# Reshaping a minibinder for a Bradyrhizobium ParB domain protein

The target is a ParB N-terminal domain-containing protein from Bradyrhizobium.

Target sequence: MNRIGRRTAIAMLLIVAFAVETWPIDRLRPYERNSRRHAPEQIEQIAASIRQWGWTMPILAADDGTVLAGHGRLAAGKLLGFTEVPVIVALGWTEQQKRAYVIADNRLTDASD

Starting minibinder: PSLFEKFNAVLYEQLEEKFSGMSDDEIVEFFENPEAIAEFFKNAEIPEELEPFGGRLKKEAAEEMLKSEKRQKKLKEAVEQLKKILKENQ

Structure prediction before any mutation:
Amino acid sequence: MNRIGRRTAIAMLLIVAFAVETWPIDRLRPYERNSRRHAPEQIEQIAASIRQWGWTMPILAADDGTVLAGHGRLAAGKLLGFTEVPVIVALGWTEQQKRAYVIADNRLTDASD
Amino acid sequence: PSLFEKFNAVLYEQLEEKFSGMSDDEIVEFFENPEAIAEFFKNAEIPEELEPFGGRLKKEAAEEMLKSEKRQKKLKEAVEQLKKILKENQ
């Protein structure tokens, strides 16, 4: 088997294992603080990338629609007029777990300042 | 990159290493075995900085692979696609 076949097999497995779904974009609820992490210019750059290459990385969301990762892609998708987006669902997360993830992700960003 | 992007890259690398030691038939057999897939995700090693959320994600992937009829149906569809891809590339 060649390298392309192995990469395809891995991608297929990850899509199944994480149950990538297509959601109406209006179902997603951005975490208010994270919407401030992306300058308008950065959002436009993400939108240009999506226009050129398509939507390559799904948004990570809790089952209640709370966005855990991908706020920039969500904002860019809205800018581009997308009605549906690819989502990975983090099943059964509590409010504490959702908050802990957002704090941890923000700390990694702050640490790189 | 985000924590999720780093987490995905770690799993991708471990799967690439695992598959590099397997024949095409062995890869198909792995896909056909939800218990083997669940065991991979259950035991996947991730860096400590990713463990708080990555541990939950990989545990959920393992559990849903075993108990979700929808997940297993999608797996069977993926197996059929995989078999076609591997035969056409031989």

All structures and binding effects here are predicted rather than measured, and they could be mistaken.

## Around the target's Ala17 and Leu91

The first mutant has methionine in place of Phe31, serine in place of Ala38, isoleucine in place of Leu57 and serine in place of Ala61. On the target, Phe31 touches Ala9 and Leu13, Leu57 touches Ala90 and Trp93, and Ala61 touches Ala17 and Phe18; Ala38 has no steady partner. The mutant is predicted to engage about as tightly as the starting design, which remains the current lead. Met31 keeps the same partners, Ile57 shifts to the target's Phe18, and Ser61 hydrogen-bonds to its Ala17 backbone, so gains and losses may cancel.

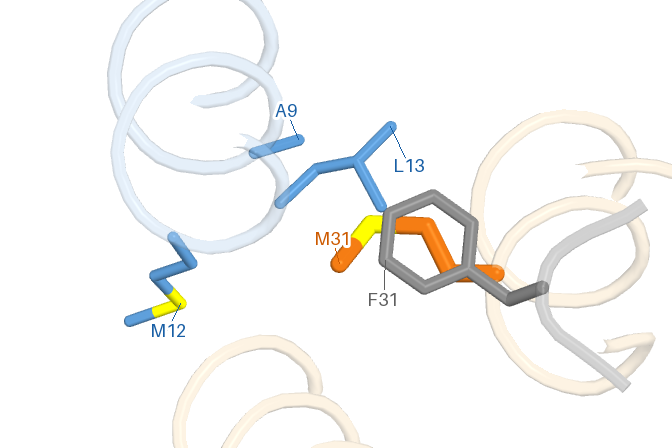
Methionine in place of Phe31 near the target's Ala9, Met12 and Leu13, with the old side chain gray, the new one orange and target residues blue. Dashes in these pictures mark polar contacts in a single prediction; the text follows the consensus of the predictions, so the two can differ.

Consider glutamine in place of Glu60, which rests on the target's Leu91 and hydrogen-bonds to its backbone. Predicted affinity rises, making this the current lead. Gln60 also bonds to the backbone of the target's Val89. An amide can donate as well as accept hydrogen bonds, which probably suits exposed backbone better than a carboxylate does.

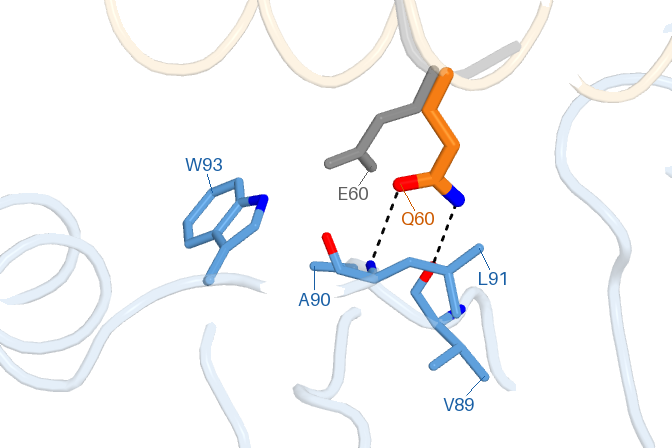
Glutamine in place of Glu60, by the target's Val89, Ala90, Leu91 and Trp93.

Next comes aspartate in place of Leu82, which only grazes the target's Met1, Ala9 and Met12. In the prediction, it underperforms the current lead. Asp82 still brushes the latter two, and a charge is probably costly in such nonpolar surroundings.

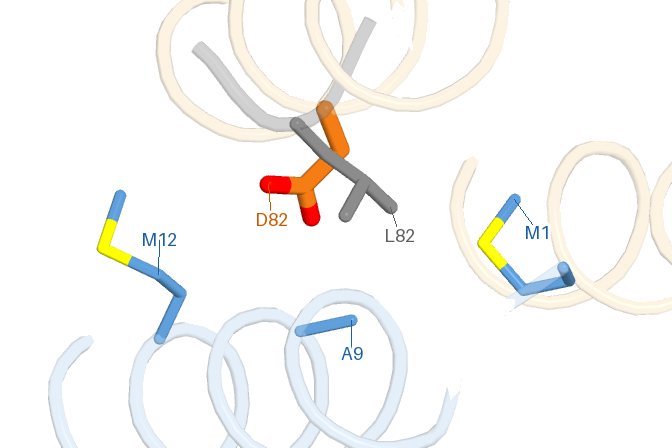
Aspartate in place of Leu82, by the target's Met1, Ala9 and Met12.

Now take leucine in place of Gln60, the partner of the target's Val89 and Leu91, and phenylalanine in place of Arg71, which lies against its Val16 and Ala19. The modelled complex is far less favorable than the current lead's. No reliable binding arrangement emerges, so the cause is uncertain, although leucine cannot supply glutamine's side-chain hydrogen bonds.

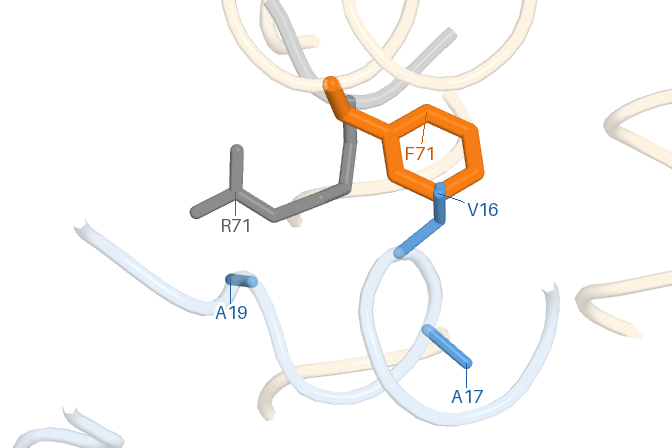
Phenylalanine in place of Arg71, by the target's Val16, Ala17 and Ala19.

## The binder's N-terminus and helical face

If we introduce aspartate in place of Ser2, which skims the target's Asp105 and Thr109, predicted binding holds steady, and the current lead stays. Asp2 forms a salt bridge with the target's Arg73 but sits near its Asp105, so repulsion may offset attraction.

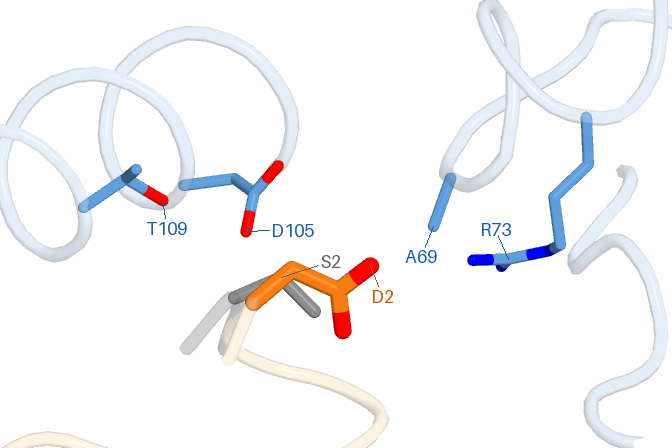
Aspartate in place of Ser2, by the target's Ala69, Arg73, Asp105 and Thr109.

Suppose the binder takes on tryptophan in place of Tyr12, glutamine in place of Glu16, lysine in place of Glu64 and phenylalanine in place of Leu75. The originals touch the target at Arg7 and Ile10, Ile10, Leu91 and Val16, respectively. Engagement is predicted to be severely impaired. Trp12 extends to the target's Ala11 and Leu14, while Lys64 nearly leaves its Leu91. The contacts hardly explain so large a drop, though losing negative charge near an arginine-rich target helix might contribute.

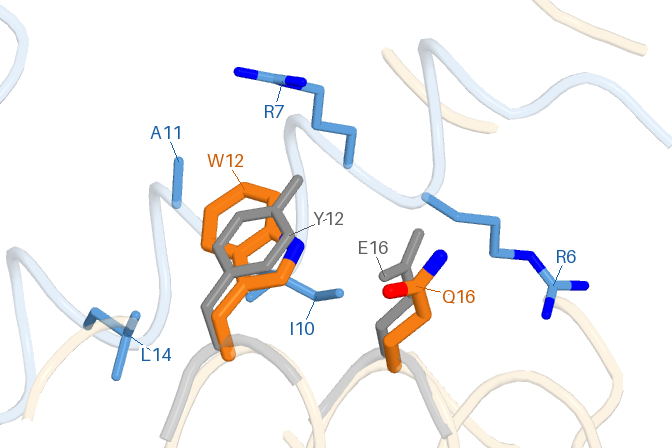
Tryptophan in place of Tyr12 and glutamine in place of Glu16, by the target's Arg6, Arg7, Ile10, Ala11 and Leu14.

Another mutant has isoleucine in place of both Tyr12 and Asp24, tryptophan in place of Arg56 and tyrosine in place of Leu57. On the target, Tyr12 meets Arg7 and Ile10, Asp24 bonds to the Met1 backbone, Arg56 meets Trp93 and Gln97, and Leu57 meets Leu60 and Trp93. It is predicted to engage less tightly than the current lead. Trp56 gains a bond to the target's Leu91 backbone but leaves its Gln97, and Ile24 cannot keep aspartate's hydrogen bond. Either loss could matter.

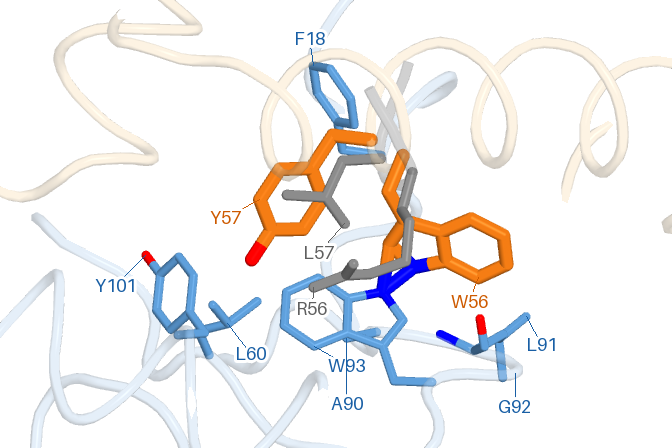
Tyrosine in place of Leu57 and tryptophan in place of Arg56, by target residues including Leu60, Leu91 and Trp93.

Consider tyrosine in place of Phe19, which covers the target's Ala9 and Ile10, with glycine in place of Arg56, the neighbor of its Trp93 and Gln97. Computed affinity falls sharply. Tyr19 keeps its packing, but Gly56 has no lasting contact. Glycine removes a side chain and tends to destabilize helices, making it a plausible but unproven cause.

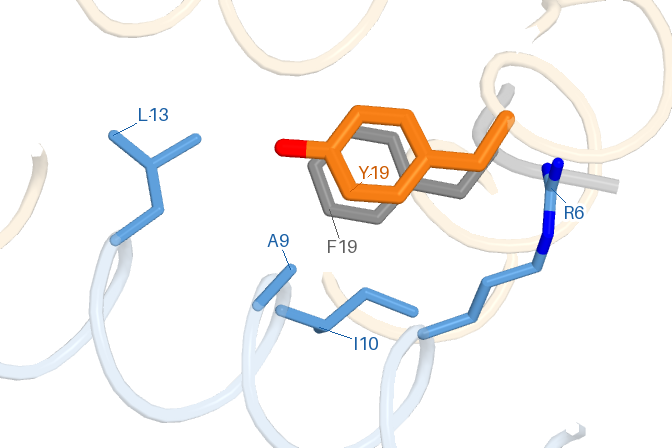
Tyrosine in place of Phe19, by the target's Arg6, Ala9, Ile10 and Leu13.

## Along the target's N-terminal helix

Here the binder carries valine in place of Leu15, which touches the target's Ile10, Leu13 and Leu14, and arginine in place of Lys74, which touches its Val16. It is predicted to outperform the current lead and takes over. Val15 gives up the target's Leu14, while Arg74 reaches its Ala19 and hydrogen-bonds to its Val20 backbone. Arginine's reach may be what helps, though the changes arrive together.

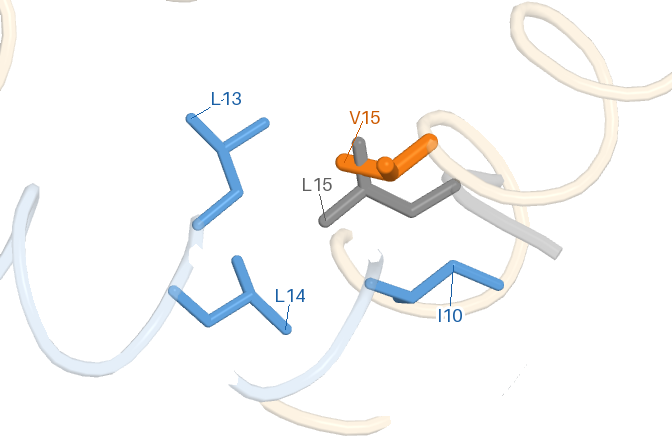
Valine in place of Leu15, by the target's Ile10, Leu13 and Leu14.

Next are alanine in place of Phe19, removing the ring over the target's Ala9 and Ile10, and glycine in place of Ser20, which brushes its Arg6. In the model, this mutant binds far less favorably than the current lead. Ala19 retains only a backbone hydrogen bond to the target's Arg6, and the binder's Asp24 and Ile27 let go of the target's Met1. Lost hydrophobic cover and a more flexible helix could both contribute.

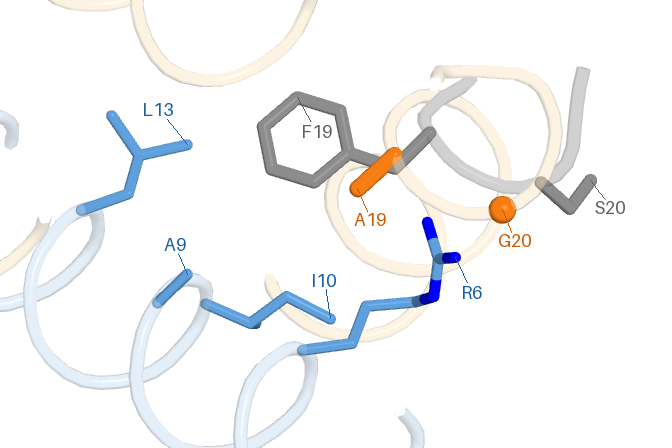
Alanine in place of Phe19 and glycine in place of Ser20, by the target's Arg6, Ala9, Ile10 and Leu13.

## Across the target's Arg73, Trp93 and Phe18

If we introduce aspartate in place of Ser2, now grazing the target's Asp105 and Leu108, with isoleucine in place of Arg56, beside its Trp93 and Gln97, the prediction is looser binding. Ile56 keeps only the tryptophan contact, and Asp2 sits near the target's Asp105 with no salt bridge. Since aspartate alone made little difference earlier, losing the long arginine is the likelier cause.

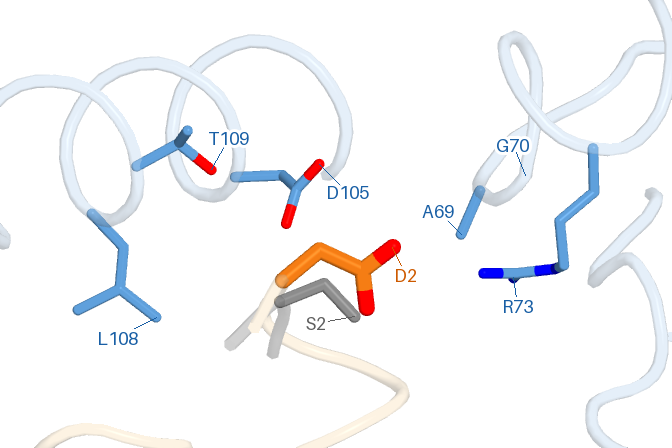
Aspartate in place of Ser2, by target residues including Arg73, Asp105 and Leu108.

Suppose the binder takes on methionine in place of Leu11, Gln60 and Leu82, plus tryptophan in place of Glu16. These touch the target at Phe18, the Val89 and Leu91 backbone, Met1 and Ile10, respectively. Predicted engagement is greatly impaired. Trp16 spreads over the target's Arg3, Arg6 and Arg7, but Met11 loosens from its Phe18, Met82 moves to its Met12, and Met60 packs without hydrogen bonding. The added packing apparently cannot replace what is lost.

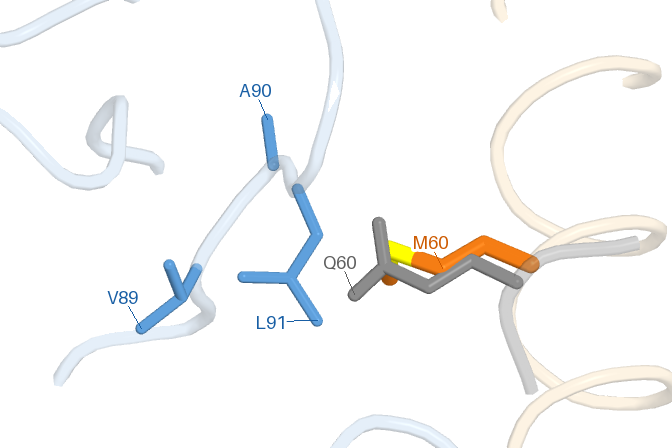
Methionine in place of Gln60, by the target's Val89, Ala90 and Leu91.

The next mutant bears aspartate in place of Ser2, methionine in place of Asn8, valine in place of Arg71 and arginine in place of Gln81. On the target, Ser2 grazes Asp105 and Leu108, Asn8 touches Met57, Arg71 bonds to the Val16 and Ala17 backbone, and Gln81 skims Met12. It is predicted to engage far more tightly and becomes the current lead. Met8 spans the target's Phe18, Met57 and Ile88, Arg81 settles on its Met12, and Asp2 pairs with its Arg73, while Val71 makes little contact. Filling a hydrophobic patch with methionine is an appealing explanation, but no mutant isolates it.

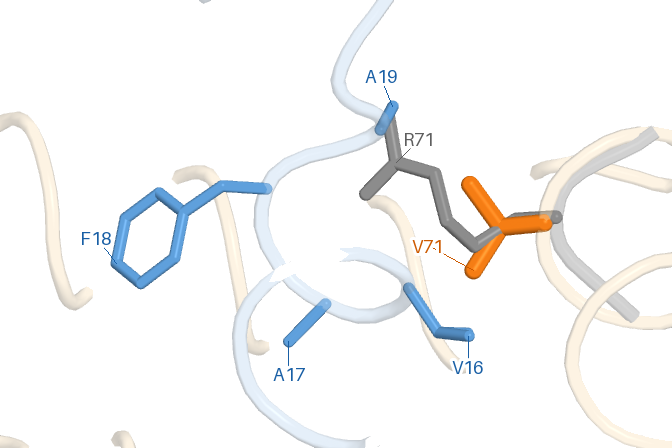
Valine in place of Arg71, by the target's Val16, Ala17, Phe18 and Ala19.

Consider glutamine in place of Asp24, threonine in place of Arg56, tyrosine in place of Val71 and methionine in place of Leu82. On the target, Asp24 bonds to Met1 and Arg6, Arg56 meets Trp93 and Gln97, Val71 skims Val16 and Ala19, and Leu82 touches Met1. Predicted affinity drops steeply. Tyr71 gains packing around the target's Phe18, but Gln24 loses its hydrogen bond and salt bridge, Thr56 leaves the target's Gln97, and Met82 leaves its Met1. These losses probably outweigh the gain.

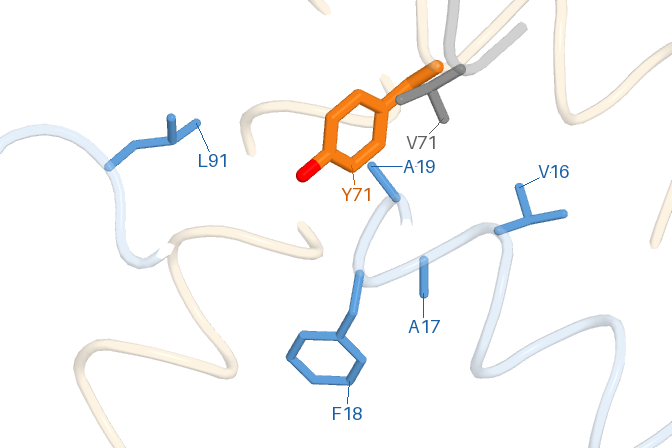
Tyrosine in place of Val71, by target residues including Ala17, Phe18 and Ala19.

Here the binder carries glutamate in place of Leu3, leucine in place of Phe19, isoleucine in place of Phe53 and leucine in place of Gln60. On the target, Leu3 nestles among Tyr101, Ala104, Asp105 and Leu108, Phe19 covers Ala9 and Ile10, Phe53 meets Trp93 and Tyr101, and Gln60 bonds to Val89 and Leu91. It is predicted to underperform the current lead badly. Glu3 keeps only the target's Leu108, Ile53 leaves its Trp93, Leu19 scarcely reaches its partners, and the hydrogen bonds at binder position 60 vanish. Any of these could be responsible.

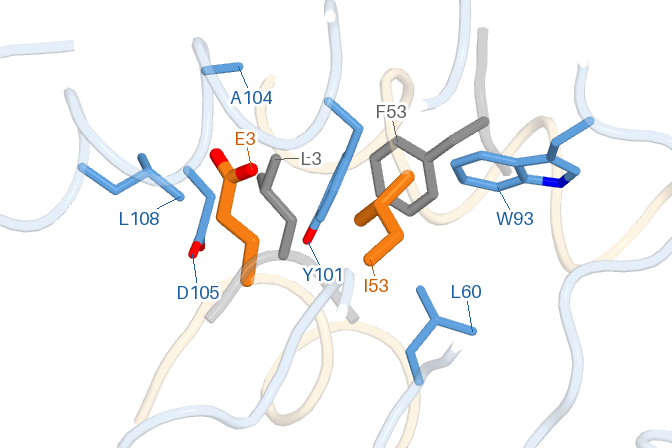
Glutamate in place of Leu3 and isoleucine in place of Phe53, by target residues including Trp93, Tyr101, Asp105 and Leu108.

## From the target's Met1 to Ala17

Now take glutamine in place of Ala78, which skims the target's Met12 and Val16, and leucine in place of Ile85, which touches its Met1. In the model, this mutant binds about as favorably as the current lead, which stays. Gln78 packs more fully and Leu85 adds the target's Gly5 and Thr8. However, the binder's Arg74 and Arg81 lose contact with the target's Val16 and Met12, suggesting an even trade.

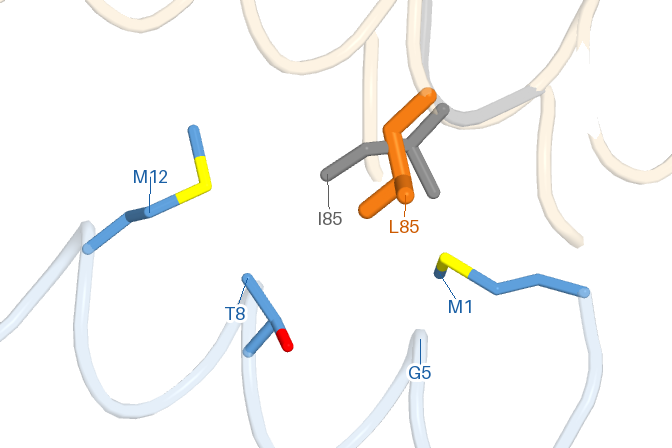
Leucine in place of Ile85, by the target's Met1, Gly5, Thr8 and Met12.

We can also introduce glutamine in place of Glu16, tyrosine in place of Leu75, and serine in place of both Ala61 and Ala78. On the target, Glu16 touches Ile10, Leu75 touches Val16, Ala61 touches Ala17 and Phe18, and Ala78 skims Met12 and Val16. The prediction is much looser binding. The new residues keep similar partners, and Ser61 bonds to the target's Ala17 backbone, so their contacts explain little. Added polar groups may suit this greasy surface poorly.

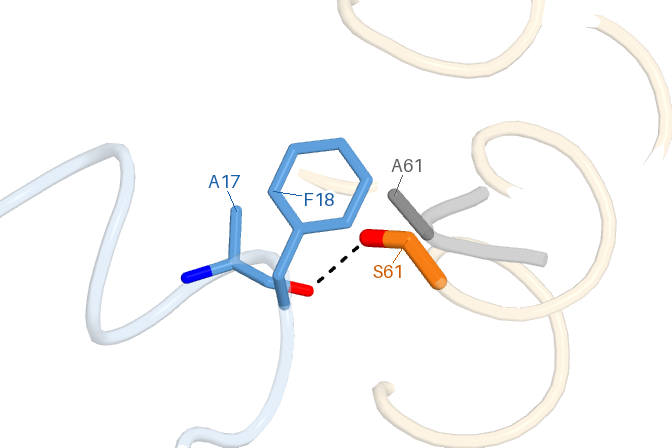
Serine in place of Ala61, by the target's Ala17 and Phe18.

Suppose the binder takes on leucine in place of Val15, beside the target's Ile10 and Leu13, and asparagine in place of Glu64, beside its Leu91. Engagement is expected to be preserved, and the current lead stays. Leu15 regains the target's Leu14, while Asn64 trades its Leu91 for a hydrogen bond to its Ala17 backbone.

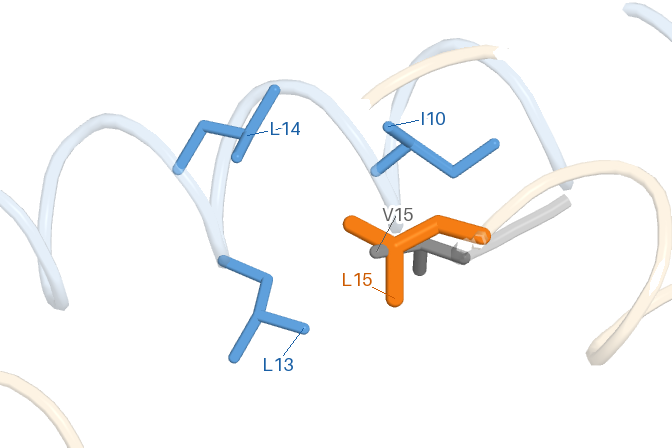
Leucine in place of Val15, by the target's Ile10, Leu13 and Leu14.

With only asparagine in place of Glu64, the neighbor of the target's Leu91, the binder is predicted to engage about as tightly as the current lead, and the change is not kept. Asn64 makes the same trade, apparently an even one. This implies that valine and leucine serve similarly at binder position 15, pointing to Arg74 as the likelier source of that earlier gain.

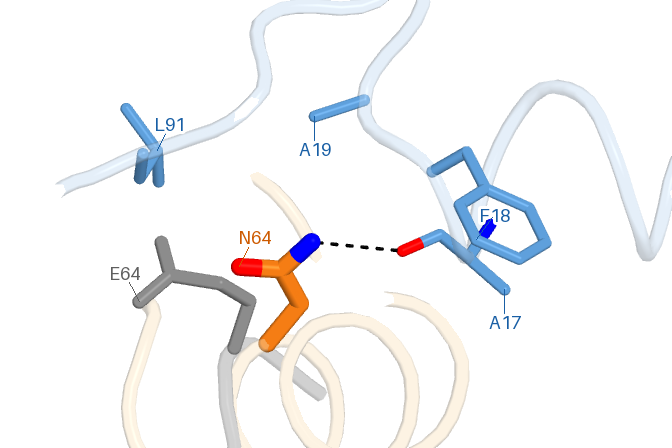
Asparagine in place of Glu64, by the target's Ala17, Phe18, Ala19 and Leu91.

## What the target wants

The best design carries Asp2, Met8, Val15, Gln60, Val71, Arg74 and Arg81. Its interface is modelled with confidence, and it is predicted to bind far better than the starting design.

Final minibinder: PDLFEKFMAVLYEQVEEKFSGMSDDEIVEFFENPEAIAEFFKNAEIPEELEPFGGRLKKQAAEEMLKSEKVQKRLKEAVERLKKILKENQ

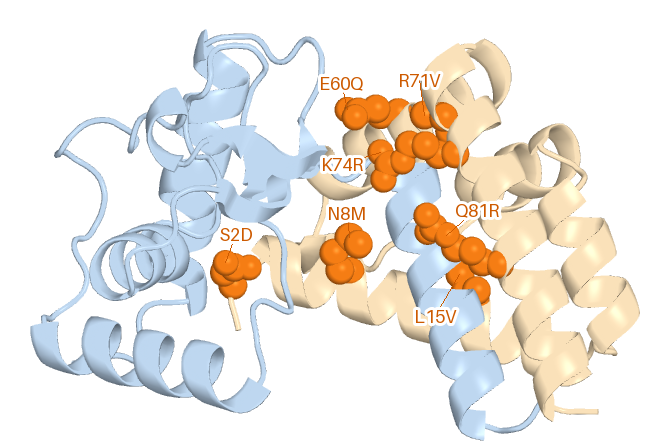
The final complex, with the target pale blue, the binder pale orange and side chains that differ from the start as orange spheres.

The predictions favor broad hydrophobic cover. The binder's Phe19, Phe31, Phe41 and a valine or leucine at position 15 line the target's N-terminal helix. The binder's Met8 bridges the target's Phe18, Met57 and Ile88, while Leu3 and Phe53 meet the target's Tyr101.

They also favor well-placed polar side chains. Glutamine at binder position 60, the only gain traced to a single change, bonds to the target's Val89 and Leu91 backbone. The binder's Arg74 reaches the target's Val20 backbone, Asp24 holds its Met1 and Arg6, and Arg56 lies along its Trp93 and Gln97.

The models argue against aspartate at binder position 82. Less certainly, since these changes came in groups, they disfavor replacing Leu3, Glu16, Phe19, Asp24 or Arg56, making position 60 hydrophobic, or putting aromatic rings at 71 or 75. Extra contacts alone often bring no predicted benefit, especially when they cost existing packing or hydrogen bonds.